# Mutating a nanobody against a DUF4258 protein

The starting design was a 119-residue nanobody modeled against a DUF4258 domain-containing protein from Betaproteobacteria. It sat across helices and strands of the target, using its framework as well as its three CDR loops.

Target sequence: MSKITGIKPTPRQAMEWVKEVGNGKRRLVFSEPAEVRMKHRHIGRRQVLETLKNGLVSEPLHMDAHGDWRCNLSWFHAGARLTVGVIFRLAEAPEGREGAEDRESGALAVVATVVEG

Starting nanobody: QVQLQESGGGLVQAGGSLRLSCAASGSSISRYNVGWYRQAPGKEREFVAAILTSGITNYRDSVKGRFTISRDNAKNTVYLQMNSLKPEDTAVYYCAALLPSDSGPEMYWGQGTQVTVSS

Predicted starting complex, target first:
Amino acid sequence: MSKITGIKPTPRQAMEWVKEVGNGKRRLVFSEPAEVRMKHRHIGRRQVLETLKNGLVSEPLHMDAHGDWRCNLSWFHAGARLTVGVIFRLAEAPEGREGAEDRESGALAVVATVVEG
Amino acid sequence: QVQLQESGGGLVQAGGSLRLSCAASGSSISRYNVGWYRQAPGKEREFVAAILTSGITNYRDSVKGRFTISRDNAKNTVYLQMNSLKPEDTAVYYCAALLPSDSGPEMYWGQGTQVTVSS
Repeated sequence: MSKITGIKPTPRQAMEWVKEVGNGKRRLVFSEPAEVRMKHRHIGRRQVLETLKNGLVSEPLHMDAHGDWRCNLSWFHAGARLTVGVIFRLAEAPEGREGAEDRESGALAVVATVVEG
Repeated sequence: QVQLQESGGGLVQAGGSLRLSCAASGSSISRYNVGWYRQAPGKEREFVAAILTSGITNYRDSVKGRFTISRDNAKNTVYLQMNSLKPEDTAVYYCAALLPSDSGPEMYWGQGTQVTVSS
């Protein structure tokens, strides 16, 4: 089983990784609390991805209360503002795997929060 | 609050250059993360480049190496230097401003400036 641990990106890496995630070029995981909120508020994964792809930073890279490095981005969908909080993690390759690209290893983003407004 | 006015658009041949300006009034542009966006007819508005209050920049992949975003706080203006222009760059270009730590209800937009790249 891969370990997923928090990492501190540089501010430049954080912006690059967010845009890569928004464009489908880097792994994105949705946290369970984010998925629950999205279901209850009828927010689609597409809106979240568009926010990461096109949004502006509304809260810069910082350590959150849970010890994760995080930033927030905001974008407008049908006139309503959506704010997406992402945290940065590292997934390690499983022990004993050699020579093959592991699509589940490396730096990734986790959608931690999705807030309207 | 902040008002944004784009300028510098026009008609240019492919391979040419233009410099767009986003002049801010009503507030210091240094307080905002600023982005350039573009919209071609019949298409959705898309991200082009951003400059954070820290000075860190970010670019759409298709413009990296050709476009440069910069800020001059003394002139309260953000620029987009566009080099090696292609017909695909033809669009209305907009600047937008957002406070990094403020959850206010809207992003502030300019009215846009037309860029047309002929082949």

Residues are numbered sequentially along each chain, not by an antibody scheme. The binder's CDR2 rested on target residues P11, R12, M15 and V57, while CDR1 hydrogen-bonded to the V57 backbone. CDR3 covered the target's L56, S58, W75 and F76, and the framework met its K19, K25, N54 and W75. All structures and effects described here were computed from models of the interface, not measured. Each variant was compared with the parent sequence, the best design up to that point.

## 1. G to D at position 35

With G changed to D at position 35, the parent sequence was predicted to remain by far the better binder. This CDR1 glycine had grazed target L56, and the variant could not be placed reliably. There was probably little room for a side chain, especially a charged one.

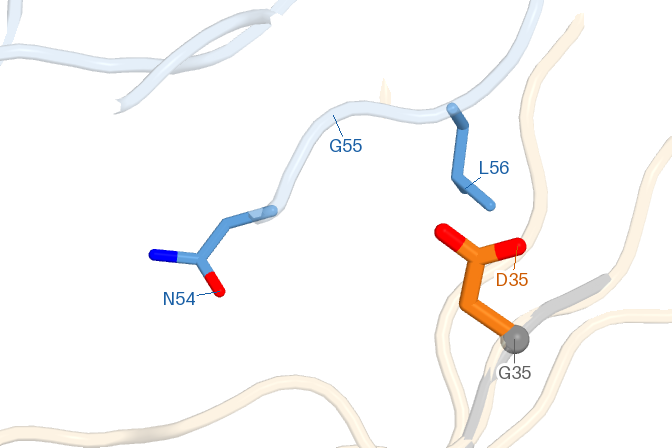
G to D at position 35, overlaid on the parent's pose, with the old residue gray, the new one orange and target N54, G55 and L56 blue. Dashes in these pictures mark polar contacts in a single prediction; the discussion ignores those that don't recur across predictions.

## 2. L to W at position 98

When L to W at position 98 was modeled, the complex was strongly destabilized. The CDR3 leucine had lain against target L56 and S58, whereas tryptophan gave no dependable binding arrangement. Its large ring system may have overfilled the space.

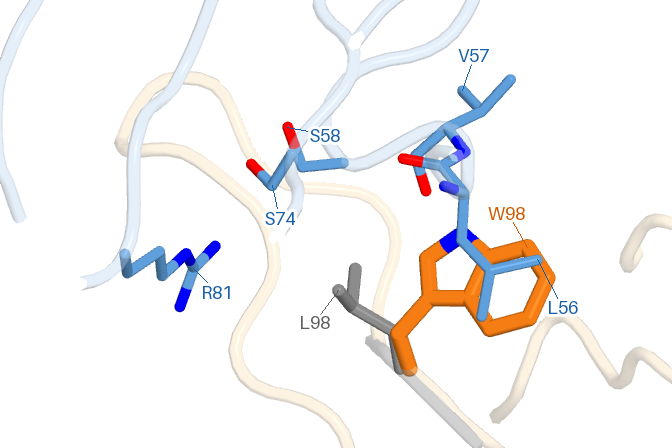
L to W at position 98, overlaid on the parent's pose, with target L56, S58, S74 and R81.

## 3. P to I at position 100

For P to I at position 100, the computed verdict was strongly destabilizing. The proline had lightly touched target V57, S58 and P60, and the variant's placement was uncertain. Such light contacts hardly explain the loss, so proline may have mattered by shaping CDR3.

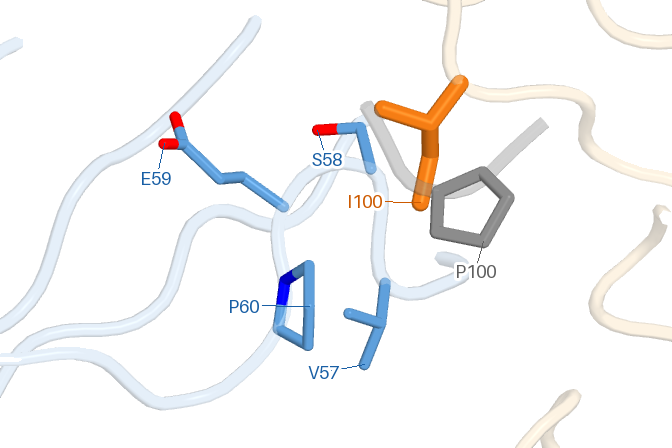
P to I at position 100, overlaid on the parent's pose, with target V57 through P60.

## 4. N to W at position 33

The variant with N to W at position 33 lost much of its predicted affinity. In CDR1, asparagine had hydrogen-bonded to the backbone of target V57. No convincing complex emerged with tryptophan, probably a poor substitute for a small amide so near the target's main chain.

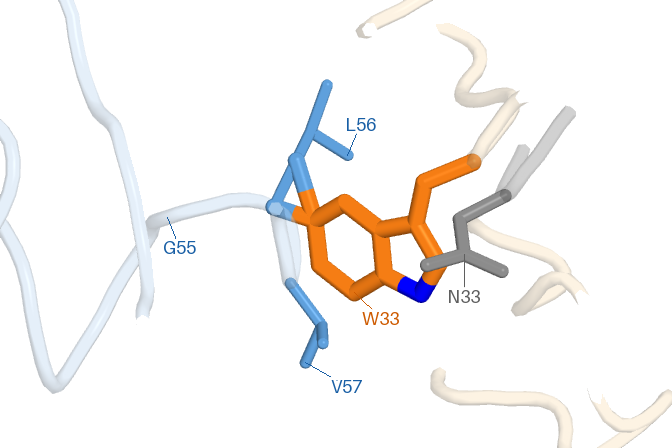
N to W at position 33, with target G55, L56 and V57.

## 5. N to A at position 58

Changing N to A at position 58 was expected to leave the parent sequence the better binder. The CDR2 asparagine had leaned on target M15, and the alanine variant lacked a reliable fit. A methyl group may have been too short to reach that helix.

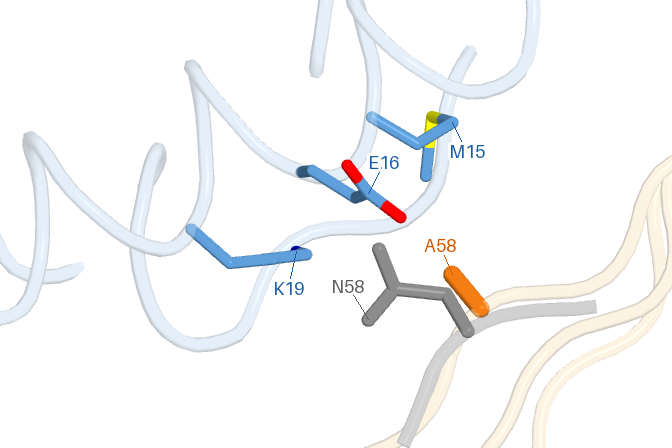
N to A at position 58, with target M15, E16 and K19.

## 6. L to Y at position 52

When L to Y at position 52 was modeled, the complex was stabilized. This CDR2 position contacted target M15 and V57 both before and after, so the gain involved no new partner there. The broad aromatic ring plausibly covered these nonpolar side chains better. The variant became the parent sequence.

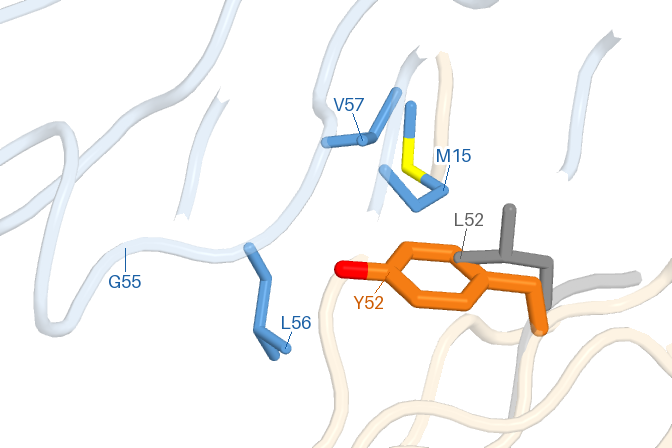
L to Y at position 52, with target M15 and G55 through V57.

## 7. Y to E at position 52

The mutation Y to E at position 52 was predicted to be severely destabilizing. Glutamate only skimmed target M15 and V57, where tyrosine had nestled. A carboxylate is costly to remove from water, and this nonpolar patch presumably offered little in return.

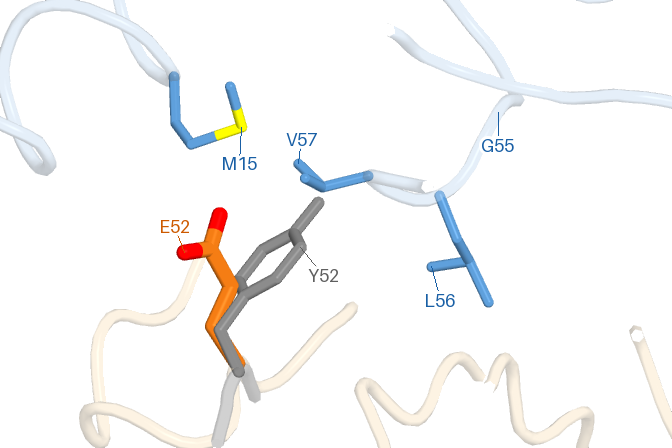
Y to E at position 52, with target M15 and G55 through V57.

## 8. P to N at position 100

The variant with P to N at position 100 lost predicted affinity. Proline had merely brushed target S58, while asparagine hydrogen-bonded to its backbone, so the contacts did not explain the result. As with isoleucine, losing proline's restraint on the loop may have been the cost.

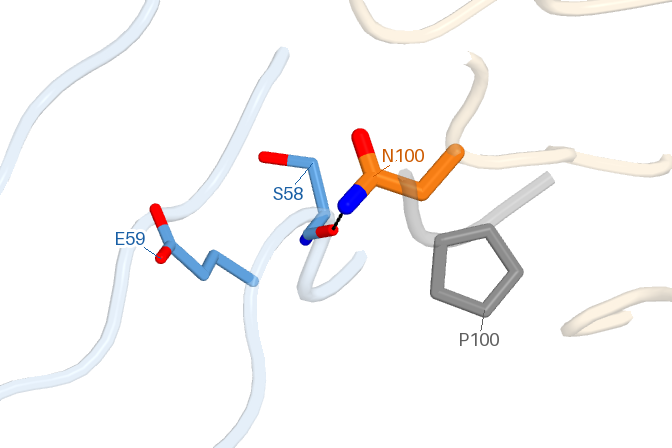
P to N at position 100, with target S58 and E59.

## 9. I to G at position 56

After I to G at position 56, the parent sequence remained much the better binder in the prediction. The CDR2 isoleucine had rested on target P11, and with glycine the binding mode was unclear. Removing the side chain probably sacrificed hydrophobic contact and loosened the loop.

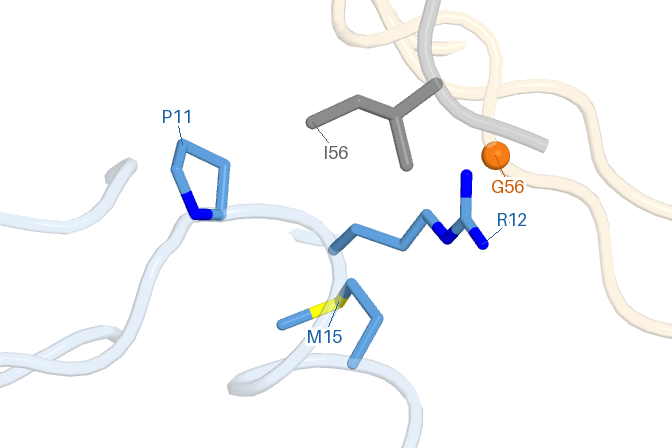
I to G at position 56, with target P11, R12 and M15.

## 10. G to M at position 35

Modeling G to M at position 35 gave a greatly destabilized complex. Glycine's faint contact with target L56 gave way to an uncertain placement. Since both a charged and a nonpolar replacement had fared badly, lack of space was the likeliest common cause.

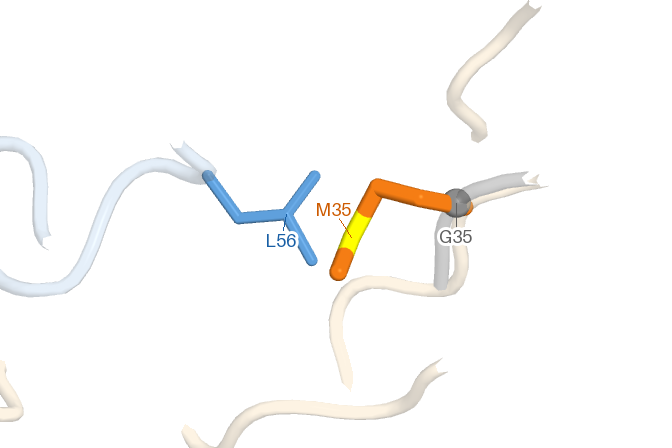
G to M at position 35, overlaid on the parent's pose, with target L56.

## 11. N to Y at position 33

For N to Y at position 33, the predicted verdict was highly unfavorable for binding. Asparagine had bonded to the target's V57 backbone, but tyrosine yielded no trustworthy complex. Like tryptophan, it can form hydrogen bonds, yet probably had the wrong size and geometry.

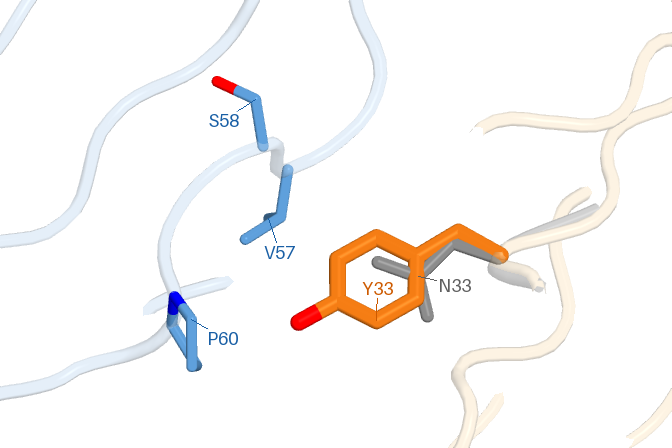
N to Y at position 33, overlaid on the parent's pose, with target V57, S58 and P60.

## 12. Y to V at position 52

The variant with Y to V at position 52 fell sharply in computed affinity. Without the ring against target M15 and V57, the nanobody could not be positioned with confidence. Valine, although hydrophobic, was probably too short to span them.

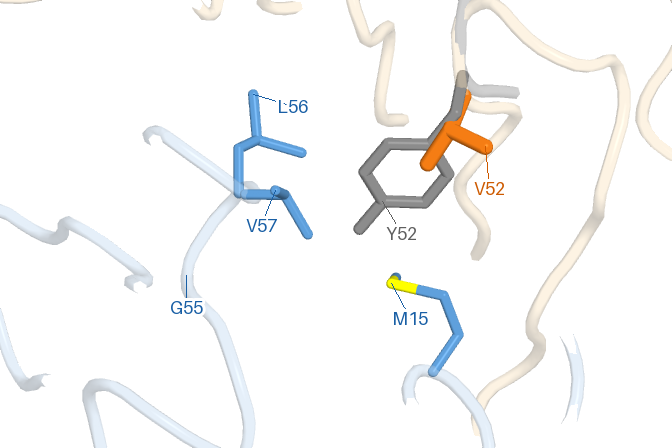
Y to V at position 52, with target M15 and G55 through V57.

## 13. Y to M at position 52

With Y changed to M at position 52, the parent sequence was expected to be the far better binder. Methionine kept tyrosine's contact with target V57 but lost that with M15. A flexible chain apparently could not replace the flat ring bridging helix and strand.

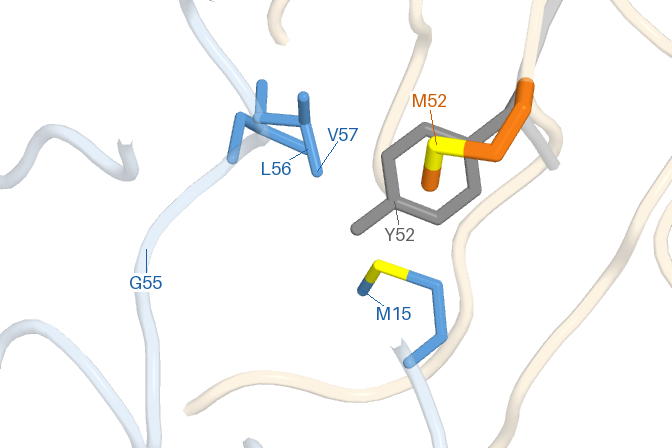
Y to M at position 52, with target M15 and G55 through V57.

## 14. S to D at position 101

When S to D at position 101 was modeled, the complex was markedly destabilized. The serine's backbone had hydrogen-bonded to that of target S58, which aspartate scarcely reached. Binder P105 also lost its packing against S58 and its backbone hydrogen bond to target R81, suggesting that the new side chain had displaced part of CDR3.

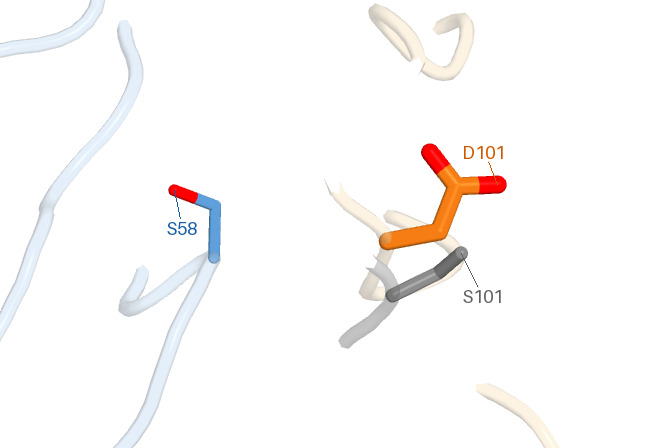
S to D at position 101, with target S58.

## 15. G to N at position 104

For G to N at position 104, the computed verdict was strongly stabilizing. The CDR3 glycine had only grazed target R81, whereas asparagine hydrogen-bonded to it, and binder D102 gained contact with target E59. An amide oxygen is a good acceptor for arginine, which may explain much of the gain. This variant, retaining Y52, became the parent sequence.

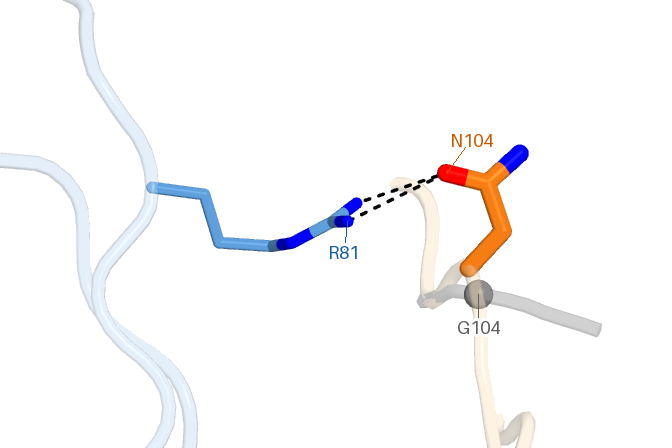
G to N at position 104, with target R81.

## 16. P to D at position 105

The variant with P to D at position 105 suffered a large loss of predicted affinity. Proline had sat against target S58 and R81, with its backbone bonded to the latter. Aspartate gave no reliable arrangement despite the nearby positive charge, suggesting that proline's shape and rigidity counted for more.

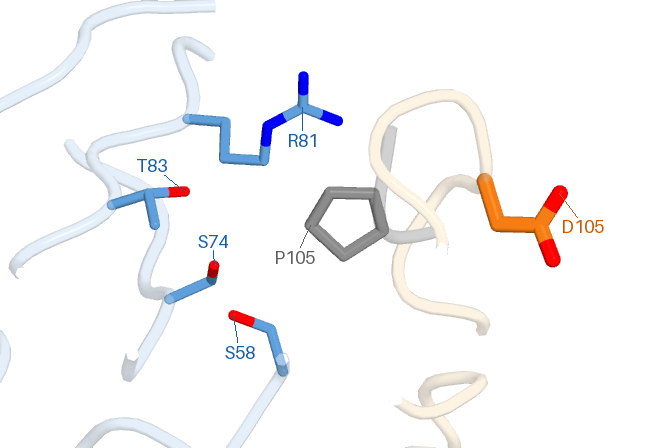
P to D at position 105, overlaid on the parent's pose, with target S58, S74, R81 and T83.

## 17. Y to L at position 52

Changing Y to L at position 52 was predicted to leave the parent sequence far ahead. Leucine still contacted target M15 and V57, but binder D102 lost its contact with target E59. The gap between leucine and tyrosine was wider than in variant 6, so position 52 may also have influenced how CDR3 settled.

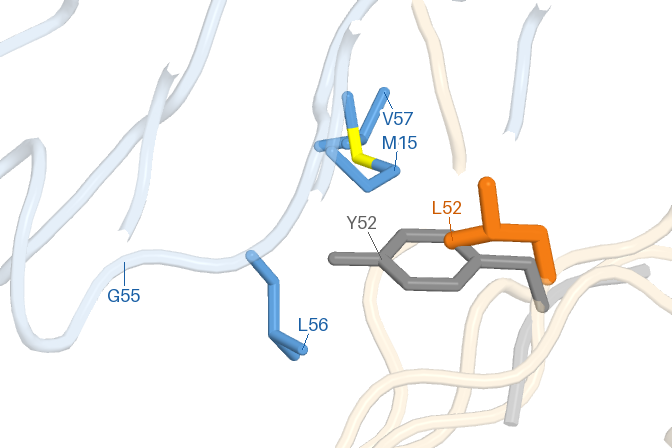
Y to L at position 52, with target M15 and G55 through V57.

## The final design and what the target wants

The best design carried L to Y at position 52 and G to N at position 104. It was predicted to bind far better than the start, with a confidently modeled interface.

Final nanobody: QVQLQESGGGLVQAGGSLRLSCAASGSSISRYNVGWYRQAPGKEREFVAAIYTSGITNYRDSVKGRFTISRDNAKNTVYLQMNSLKPEDTAVYYCAALLPSDSNPEMYWGQGTQVTVSS

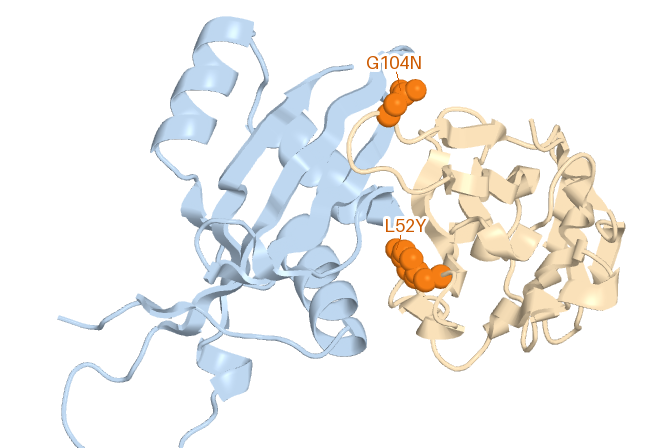
The final complex, with the target pale blue, the binder pale orange and the side chains that differ from the start as orange spheres.

In this model, framework residues Y37, F47 and W109 together covered target K19, N54 and W75, and binder M107 lay on target L56 and F76. Binder D61 and K64 formed salt bridges with target K25 and E16, respectively, while binder E44 and D102 sat near the like charges of target E50 and E59. None of these binder positions was varied, so their contributions remained untested.

For packing, the predictions favored tyrosine at binder position 52 across target M15 and V57, isoleucine at 56 against P11, and leucine at 98 against L56 and S58. For hydrogen bonding, they favored asparagine at 33, 58 and 104, facing the target's V57 backbone, E16 and R81, respectively. They also favored keeping P100, S101 and P105, probably to hold CDR3 in shape. They disfavored adding bulk at 35, placing large rings at 33 or 98, trimming 56 or 58, and introducing acidic residues at 52, 101 or 105. At position 52, every nonaromatic residue tried was predicted to bind less well than tyrosine.